Researcher: The target is a pyridoxamine 5'-phosphate oxidase family protein from Streptomyces atroolivaceus.

Target sequence: MELLSGVSYGRLAMSMRALPFLAVARHLVIDGRVVLRMHRGLGFHESCDGSVIAYGADNFNSSAPGHREDLWSVQFTGPVQIVHPDFDQHERFGAGPAEVNGEQFDPVYLRLDPHLSHMHTLSFDASP

Starting minibinder sequence: SREKEAYYATALLYLAMARTAAKVNPEAGEYFLSMFIENLREYYADDPEVFEEHVAQAREMVQ

Structure prediction before any mutation:
Amino acid sequence: MELLSGVSYGRLAMSMRALPFLAVARHLVIDGRVVLRMHRGLGFHESCDGSVIAYGADNFNSSAPGHREDLWSVQFTGPVQIVHPDFDQHERFGAGPAEVNGEQFDPVYLRLDPHLSHMHTLSFDASP
Amino acid sequence: SREKEAYYATALLYLAMARTAAKVNPEAGEYFLSMFIENLREYYADDPEVFEEHVAQAREMVQ
């Protein structure tokens, strides 16, 4: 959870009988759970409600090509529920984008209860 | 099942990580690609031809 709290965005993945869904979401870590914000117009939030998803984040885009800090990723798997954040949580999420895919941003929120968690840390030698 | 669907969802994350990590370091790309393959194998345990098709596609996507 500490690494996840250090970044603002991650990737949500879900499968419905091999129909893949992959989306970027803004998140907050609240009381050991992950609250995700995404655009309602993506159209799969109702399918997510009560389903098991995977959510992950990493530092790969913060690294330029060449030798860097260790690469890390964290991911969490568990059920999600549609939720309605309170005022303080809305302020912590901050302003969203103005538009997503040409539509005005219309936020929807999901709470992930992490049943499984994985962390990967990769270190590489300075050669070649 | 929900457990089986979780393997597919997890595999999707690993593939996205592999594609991103490969731009930083090819060995990191291969590491996460191997994680994708292991999770996909669990999902398609009963469908080896479909499994191999997805693996071949993923290898092209990570290059």
């Amino acid at each position: 959870m500490e690494l996840l709290s250090g970044v603002s965005y991650g990737r949500l993945a879900m499968s419905m009988r091999a129909l893949p869904f992959l989306a970027v979401a803004r998140h907050l870590v609240i009381d050991g759970r992950v609250v995700l914000r995404m655009h309602r117009g993506l159209g799969f939030h109702e399918s997510c409600d009560g389903s098991v998803i995977a959510y992950g984040a990493d530092n790969f885009n913060s690294s330029a090509p060449g030798h860097r800090e260790d690469l890390w990723s964290v991911q969490f798997t568990g059920p999600v529920q549609i939720v309605h954040p309170d005022f303080d949580q809305h302020e912590r999420f901050g302003a969203g984008p103005a538009e997503v895919n040409g539509e005005q941003f219309d936020p929807v929120y999901l709470r992930l209860d992490p049943h499984l968690s994985h962390m990967h840390t990769l270190s590489f030698d300075a050669s070649p | 099942s929900r457990e089986k669907e979780a393997y597919y969802a997890t595999a999707l994350l690993y593939l996205a990580m592999a594609r991103t990590a490969a731009k930083v370091n090819p060995e990191a790309g291969e590491y996460f690609l191997s994680m994708f393959i292991e999770n996909l194998r669990e999902y398609y345990a009963d469908d080896p031809e479909v499994f191999e098709e997805h693996v071949a596609q993923a290898r092209e996507m990570v290059q």

Modeller: All structures and outcomes here are computed predictions, not experimental measurements.

Researcher: What does L12A/Y31F do to the starting design?

Modeller: It ranks lower, so the start remains the working design. Binder Leu12, in helix 1, rests against target Ala13 and Pro20, while Tyr31, in helix 2, hydrogen-bonds to target His120 and touches Leu122. Losing leucine's bulk or tyrosine's hydroxyl could matter, but the mutant has no reliable pose.

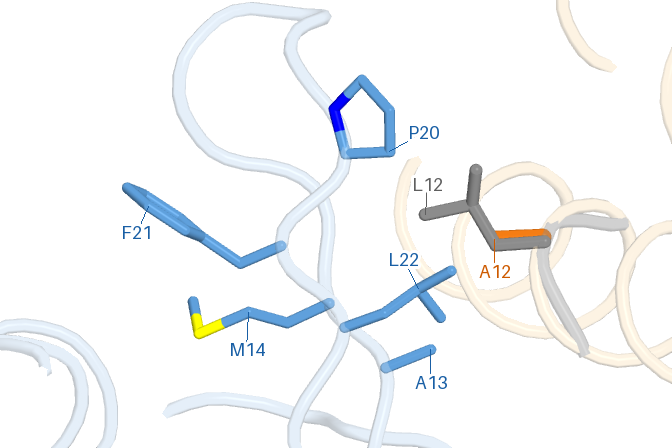
L12A near target Ala13 and Pro20, with the old side chain gray, the new one orange and target residues blue. In every panel, a dashed line is a polar contact in that particular model; the text goes by what most predictions agree on, which may be fewer bonds.

Researcher: How about V24W/A28M?

Modeller: The calculation disfavors it. Binder Val24, ending helix 1, meets target Ser63 and Leu71, and Ala28 in helix 2 meets target Phe124. One or both larger replacements may not fit, though the mutant's placement is uncertain.

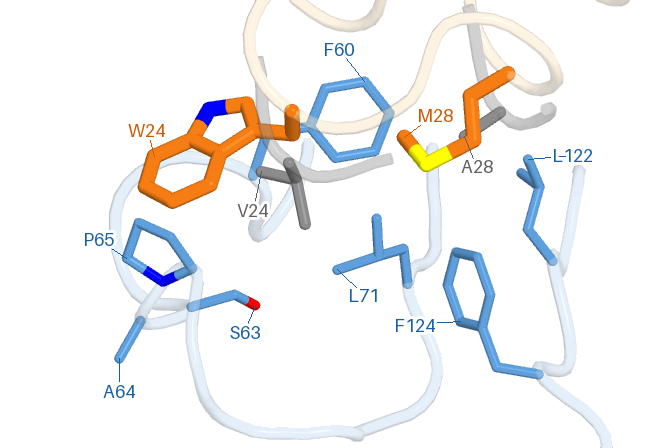
V24W/A28M near target Ser63, Leu71 and Phe124.

Researcher: And E5K/Y8F, early in helix 1?

Modeller: Predicted binding is about unchanged, and neither mutation is kept. Binder Glu5 hydrogen-bonds to target Ser15 and the Arg17 backbone, whereas lysine finds no steady partner. Phenylalanine keeps tyrosine's contacts with target Ser15 and Pro20 but loses Ala18. Those hydrogen bonds seem to contribute little.

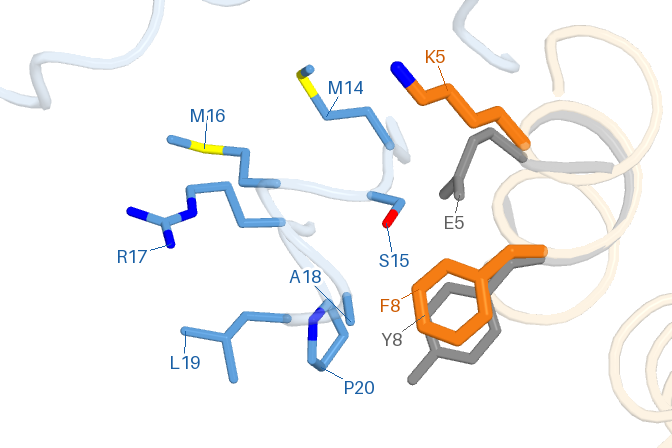
E5K/Y8F beside target Ser15, Arg17, Ala18 and Pro20.

Researcher: What happens with F32D in helix 2?

Modeller: It is predicted to destabilize the complex. Binder Phe32 lies against target Phe60, Ser73, His120 and Leu122. No dependable pose emerges for aspartate, but a small charged group is probably a poor substitute for a ring on this largely nonpolar patch.

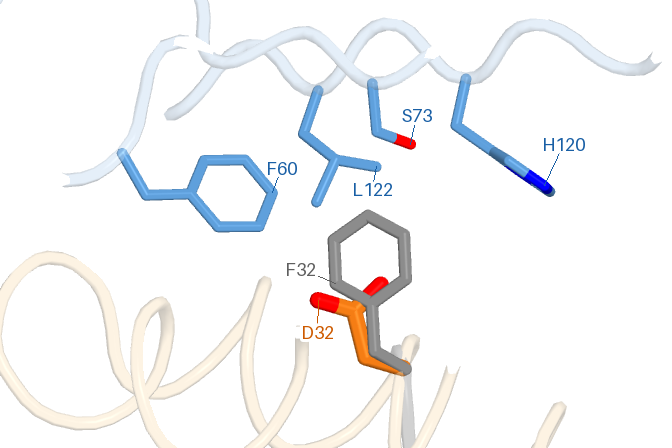
F32D overlaid on the earlier design's pose, with target Phe60, Ser73, His120 and Leu122.

Researcher: How does E5Q/Y8N compare?

Modeller: It ranks about level, leaving the working design as it is. The pose is uncertain, so the amides may or may not preserve contacts around target Ser15. Still, neither binder Glu5's charge nor Tyr8's ring appears essential to the ranking.

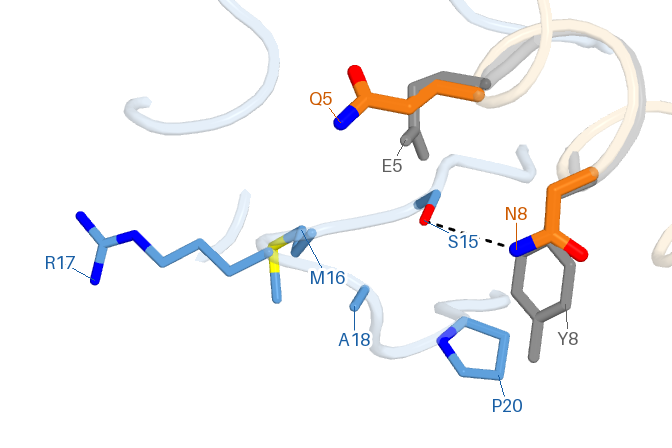
E5Q/Y8N near target Ser15, Arg17 and Pro20.

Researcher: What about M17R in helix 1?

Modeller: Predicted binding is reduced. Binder Met17 touches target Phe60 and Ser73. A long, charged arginine may be hard to accommodate there, although no trustworthy pose supports that reading.

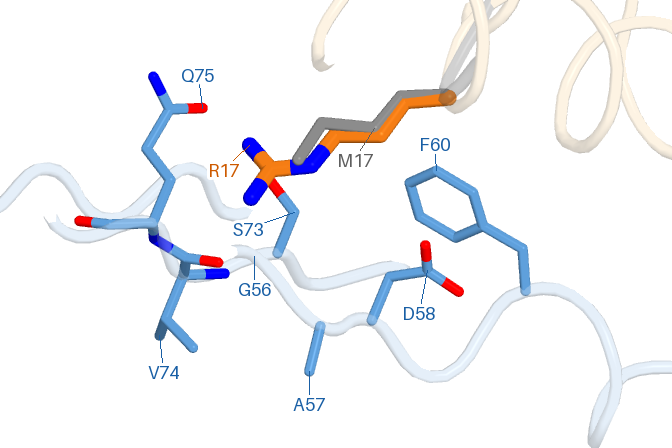
M17R superimposed on the earlier design's pose, near target Phe60 and Ser73.

Researcher: And M17T?

Modeller: The modelled interface improves greatly, and this becomes the working design. Threonine keeps the contact with target Phe60 and gives up Ser73. Further along the helix, binder Ala9 trades target Ala13 for Ile53 and Ala54, and binder Glu5 switches a hydrogen bond from target Ser15 to the Val52 backbone. The shorter side chain may let helix 1 settle better against the target's strands.

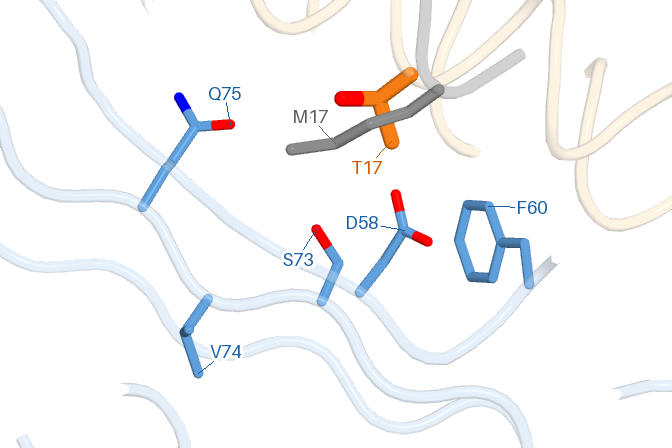
M17T with target Phe60, Ser73 and Gln75.

Researcher: On that background, what does A9V/T20E do?

Modeller: It ranks higher, and both mutations are carried forward. Binder Val9 retains alanine's contacts with target Ile53 and Ala54 and adds Ala13, Met14 and Val52. Binder residue 20 only grazes target Arg11 and Phe60, before and after. Fuller nonpolar packing by valine is a plausible reason, but neither mutation appears alone, so the credit cannot be assigned.

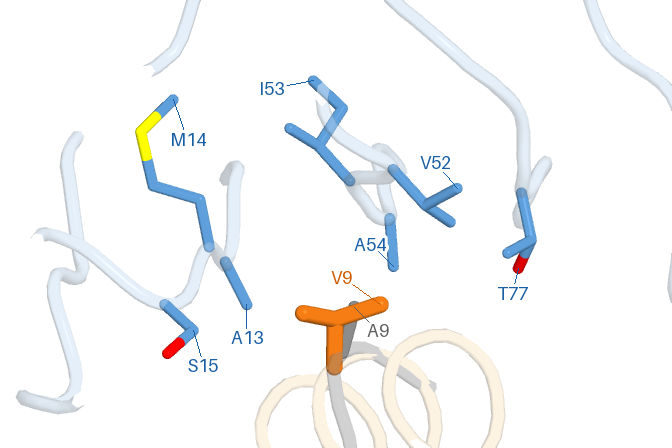
A9V among target Ala13, Met14, Val52, Ile53 and Ala54.

Researcher: What is the effect of Y14N, midway along helix 1?

Modeller: This mutant is disfavored by the calculation. Binder Tyr14 leans on target Gln75 and His120 and hydrogen-bonds to the histidine. Asparagine makes only a hydrogen bond to Gln75. Even a new salt bridge between binder Glu20 and target Arg11 apparently cannot make up for the tyrosine.

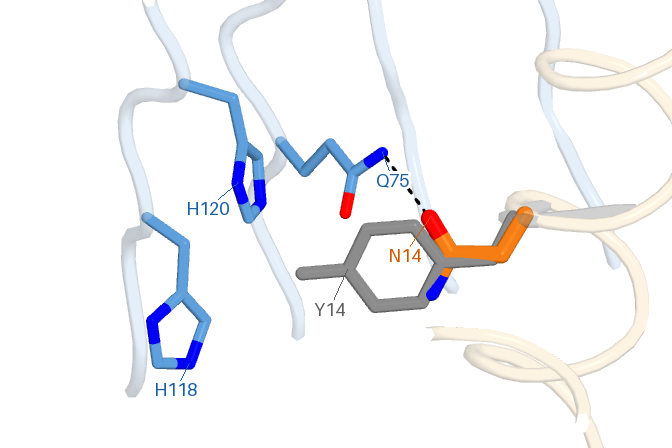
Y14N beside target Gln75, His118 and His120.

Researcher: And L12Q?

Modeller: Predicted binding is essentially the same, so leucine stays. Glutamine keeps target Pro20 but loses Ala13, while binder Tyr8 gains contact with that proline. This position seems to tolerate a polar side chain of similar size.

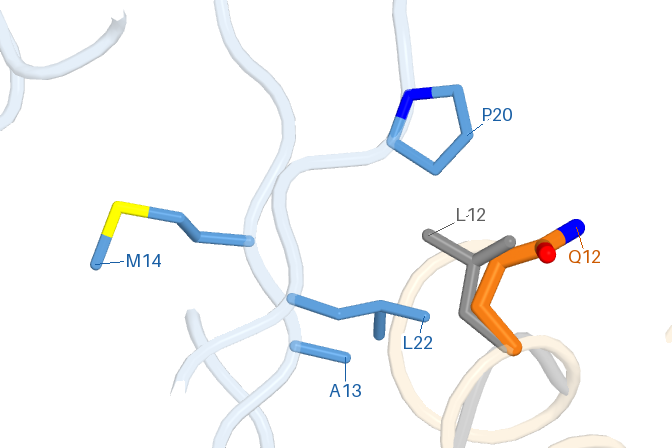
L12Q near target Ala13 and Pro20.

Researcher: How does V9W fare?

Modeller: It ranks far lower. Binder Val9 already nestles among target Ala13, Met14 and the strand from Val52 to Ala54. Tryptophan probably overfills that space, though the mutant cannot be placed with confidence.

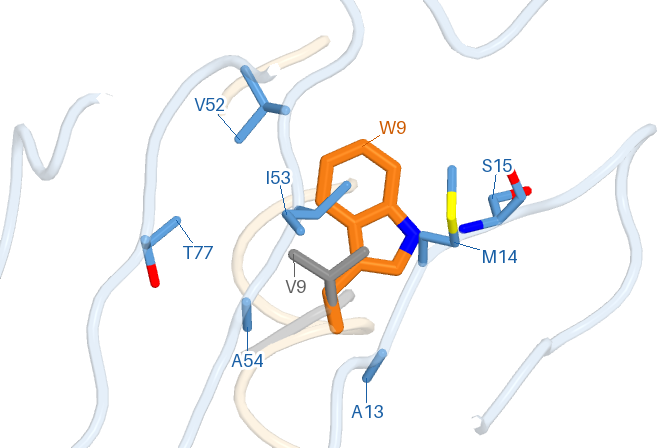
V9W with target Ala13, Met14, Val52 and Ala54.

Researcher: What about A6L/L13M, both in helix 1?

Modeller: The modelled interface deteriorates. Binder Leu6 engages target Val52, Thr77 and Leu116, where alanine hardly reaches. Binder Met13 keeps leucine's contacts with target Arg11, Ala54, Tyr55 and Gln75, adding target Leu12 and Gly56. However, binder Val9 loses target Ala13 and Val52, and binder Leu12 also loses Ala13. Added bulk may disturb existing packing, with either mutation responsible.

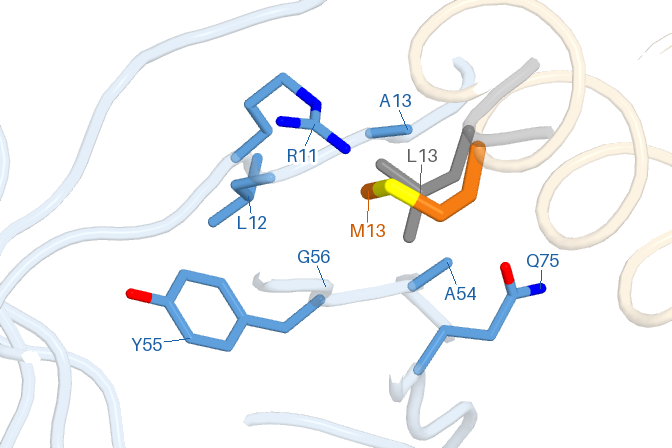
L13M among target Arg11, Ala54, Tyr55 and Gln75.

Researcher: What does T10R do in that helix?

Modeller: The ranking hardly moves, and it is not kept. Binder Thr10 hydrogen-bonds to target Thr77. Arginine lies along target Thr77 and His118 and bonds to the histidine instead, which may be a roughly even exchange.

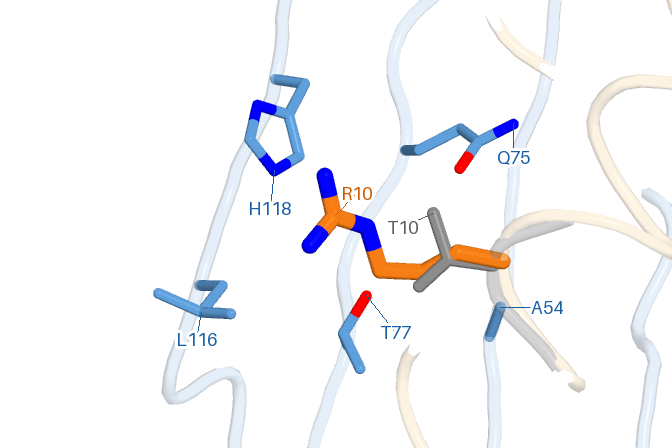
T10R near target Thr77 and His118.

Researcher: And L12V/Y14R?

Modeller: Predicted binding is sharply reduced. Valine keeps target Ala13 and Pro20 and adds Leu22. Arginine hydrogen-bonds to target Gln75 but loses tyrosine's hold on His120, and binder Ala28 parts from target Phe124. Given Y14N, the missing tyrosine is a likely factor, though valine may contribute.

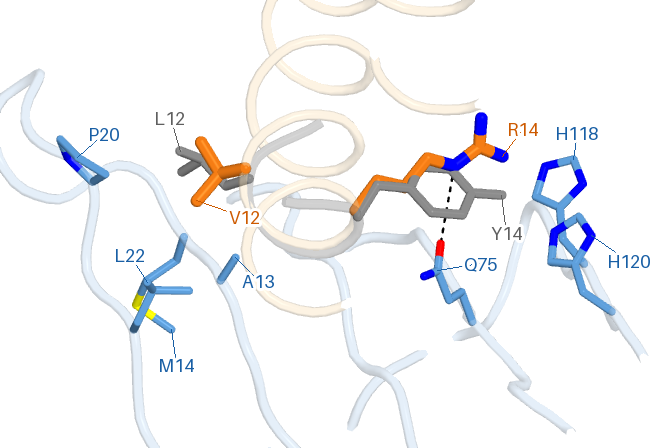
L12V/Y14R with target Ala13, Pro20, Gln75 and His120.

Researcher: How about A21F, late in helix 1?

Modeller: The calculation strongly disfavors it. Binder Ala21 touches target Phe60, and phenylalanine also reaches target Asp58 and Leu71. But binder Thr17 and Phe32 both lose Phe60, suggesting that the new ring crowds its neighbours off that residue.

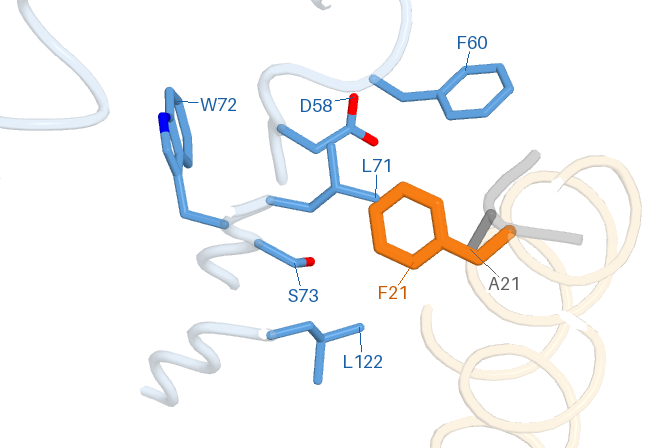
A21F beside target Asp58, Phe60 and Leu71.

Researcher: What happens with Y14S/N25W?

Modeller: It is predicted to destabilize the complex considerably. Serine hydrogen-bonds to target Gln75 but leaves His120. In the binder's loop, tryptophan touches target Phe124 as asparagine does, while binder Ala28 loses that contact. Tyrosine's loss again looks costly, and the bulky loop residue may add to it.

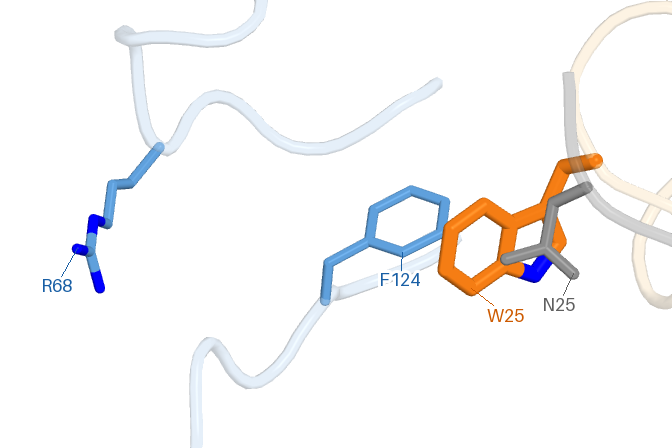
N25W near target Arg68 and Phe124.

Researcher: And T10Q?

Modeller: Predicted binding is improved, and the mutation joins the working design. Glutamine hydrogen-bonds to target Thr77, as threonine does, and also rests against it. Threonine offers that residue only the bond and arginine only the packing, so having both may explain the gain.

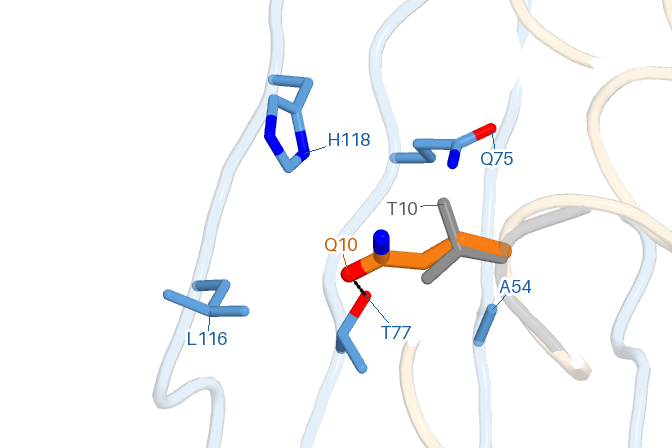
T10Q with target Gln75, Thr77 and His118.

Researcher: Which design ranks highest overall?

Modeller: The one carrying A9V/T10Q/M17T/T20E, which ranks far above the start and has a confidently predicted interface.

Its sequence: SREKEAYYVQALLYLATAREAAKVNPEAGEYFLSMFIENLREYYADDPEVFEEHVAQAREMVQ

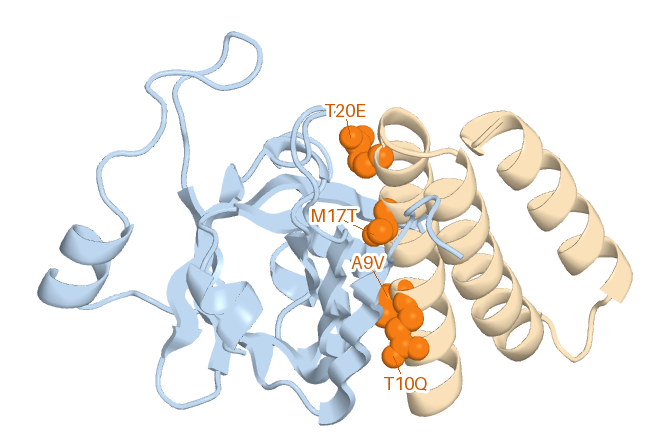
The final complex, with the target pale blue, the binder pale orange and side chains that differ from the start as orange spheres.

Researcher: What does this target want from a binder?

Modeller: The predictions favor closely fitted side chains along binder helix 1: valine at 9 against target Ala13, Met14 and Val52 to Ala54, glutamine at 10 bonding to target Thr77, and compact Thr17 and Ala21 beside target Phe60. Binder Leu13 bridges target Arg11 and Tyr55 in the best design.

They also favor aromatic binder residues around target His120: Tyr14, Phe32 and, on less direct evidence, Tyr31. Binder positions 5, 8 and 12 appear more tolerant.

The calculation disfavors large rings at 9 or 21, arginine at 17, aspartate at 32 and every replacement of Tyr14 considered. Paired mutants also caution against extra bulk at 6, 24, 25 and 28. New contacts seem to offer little when they displace the packing already there.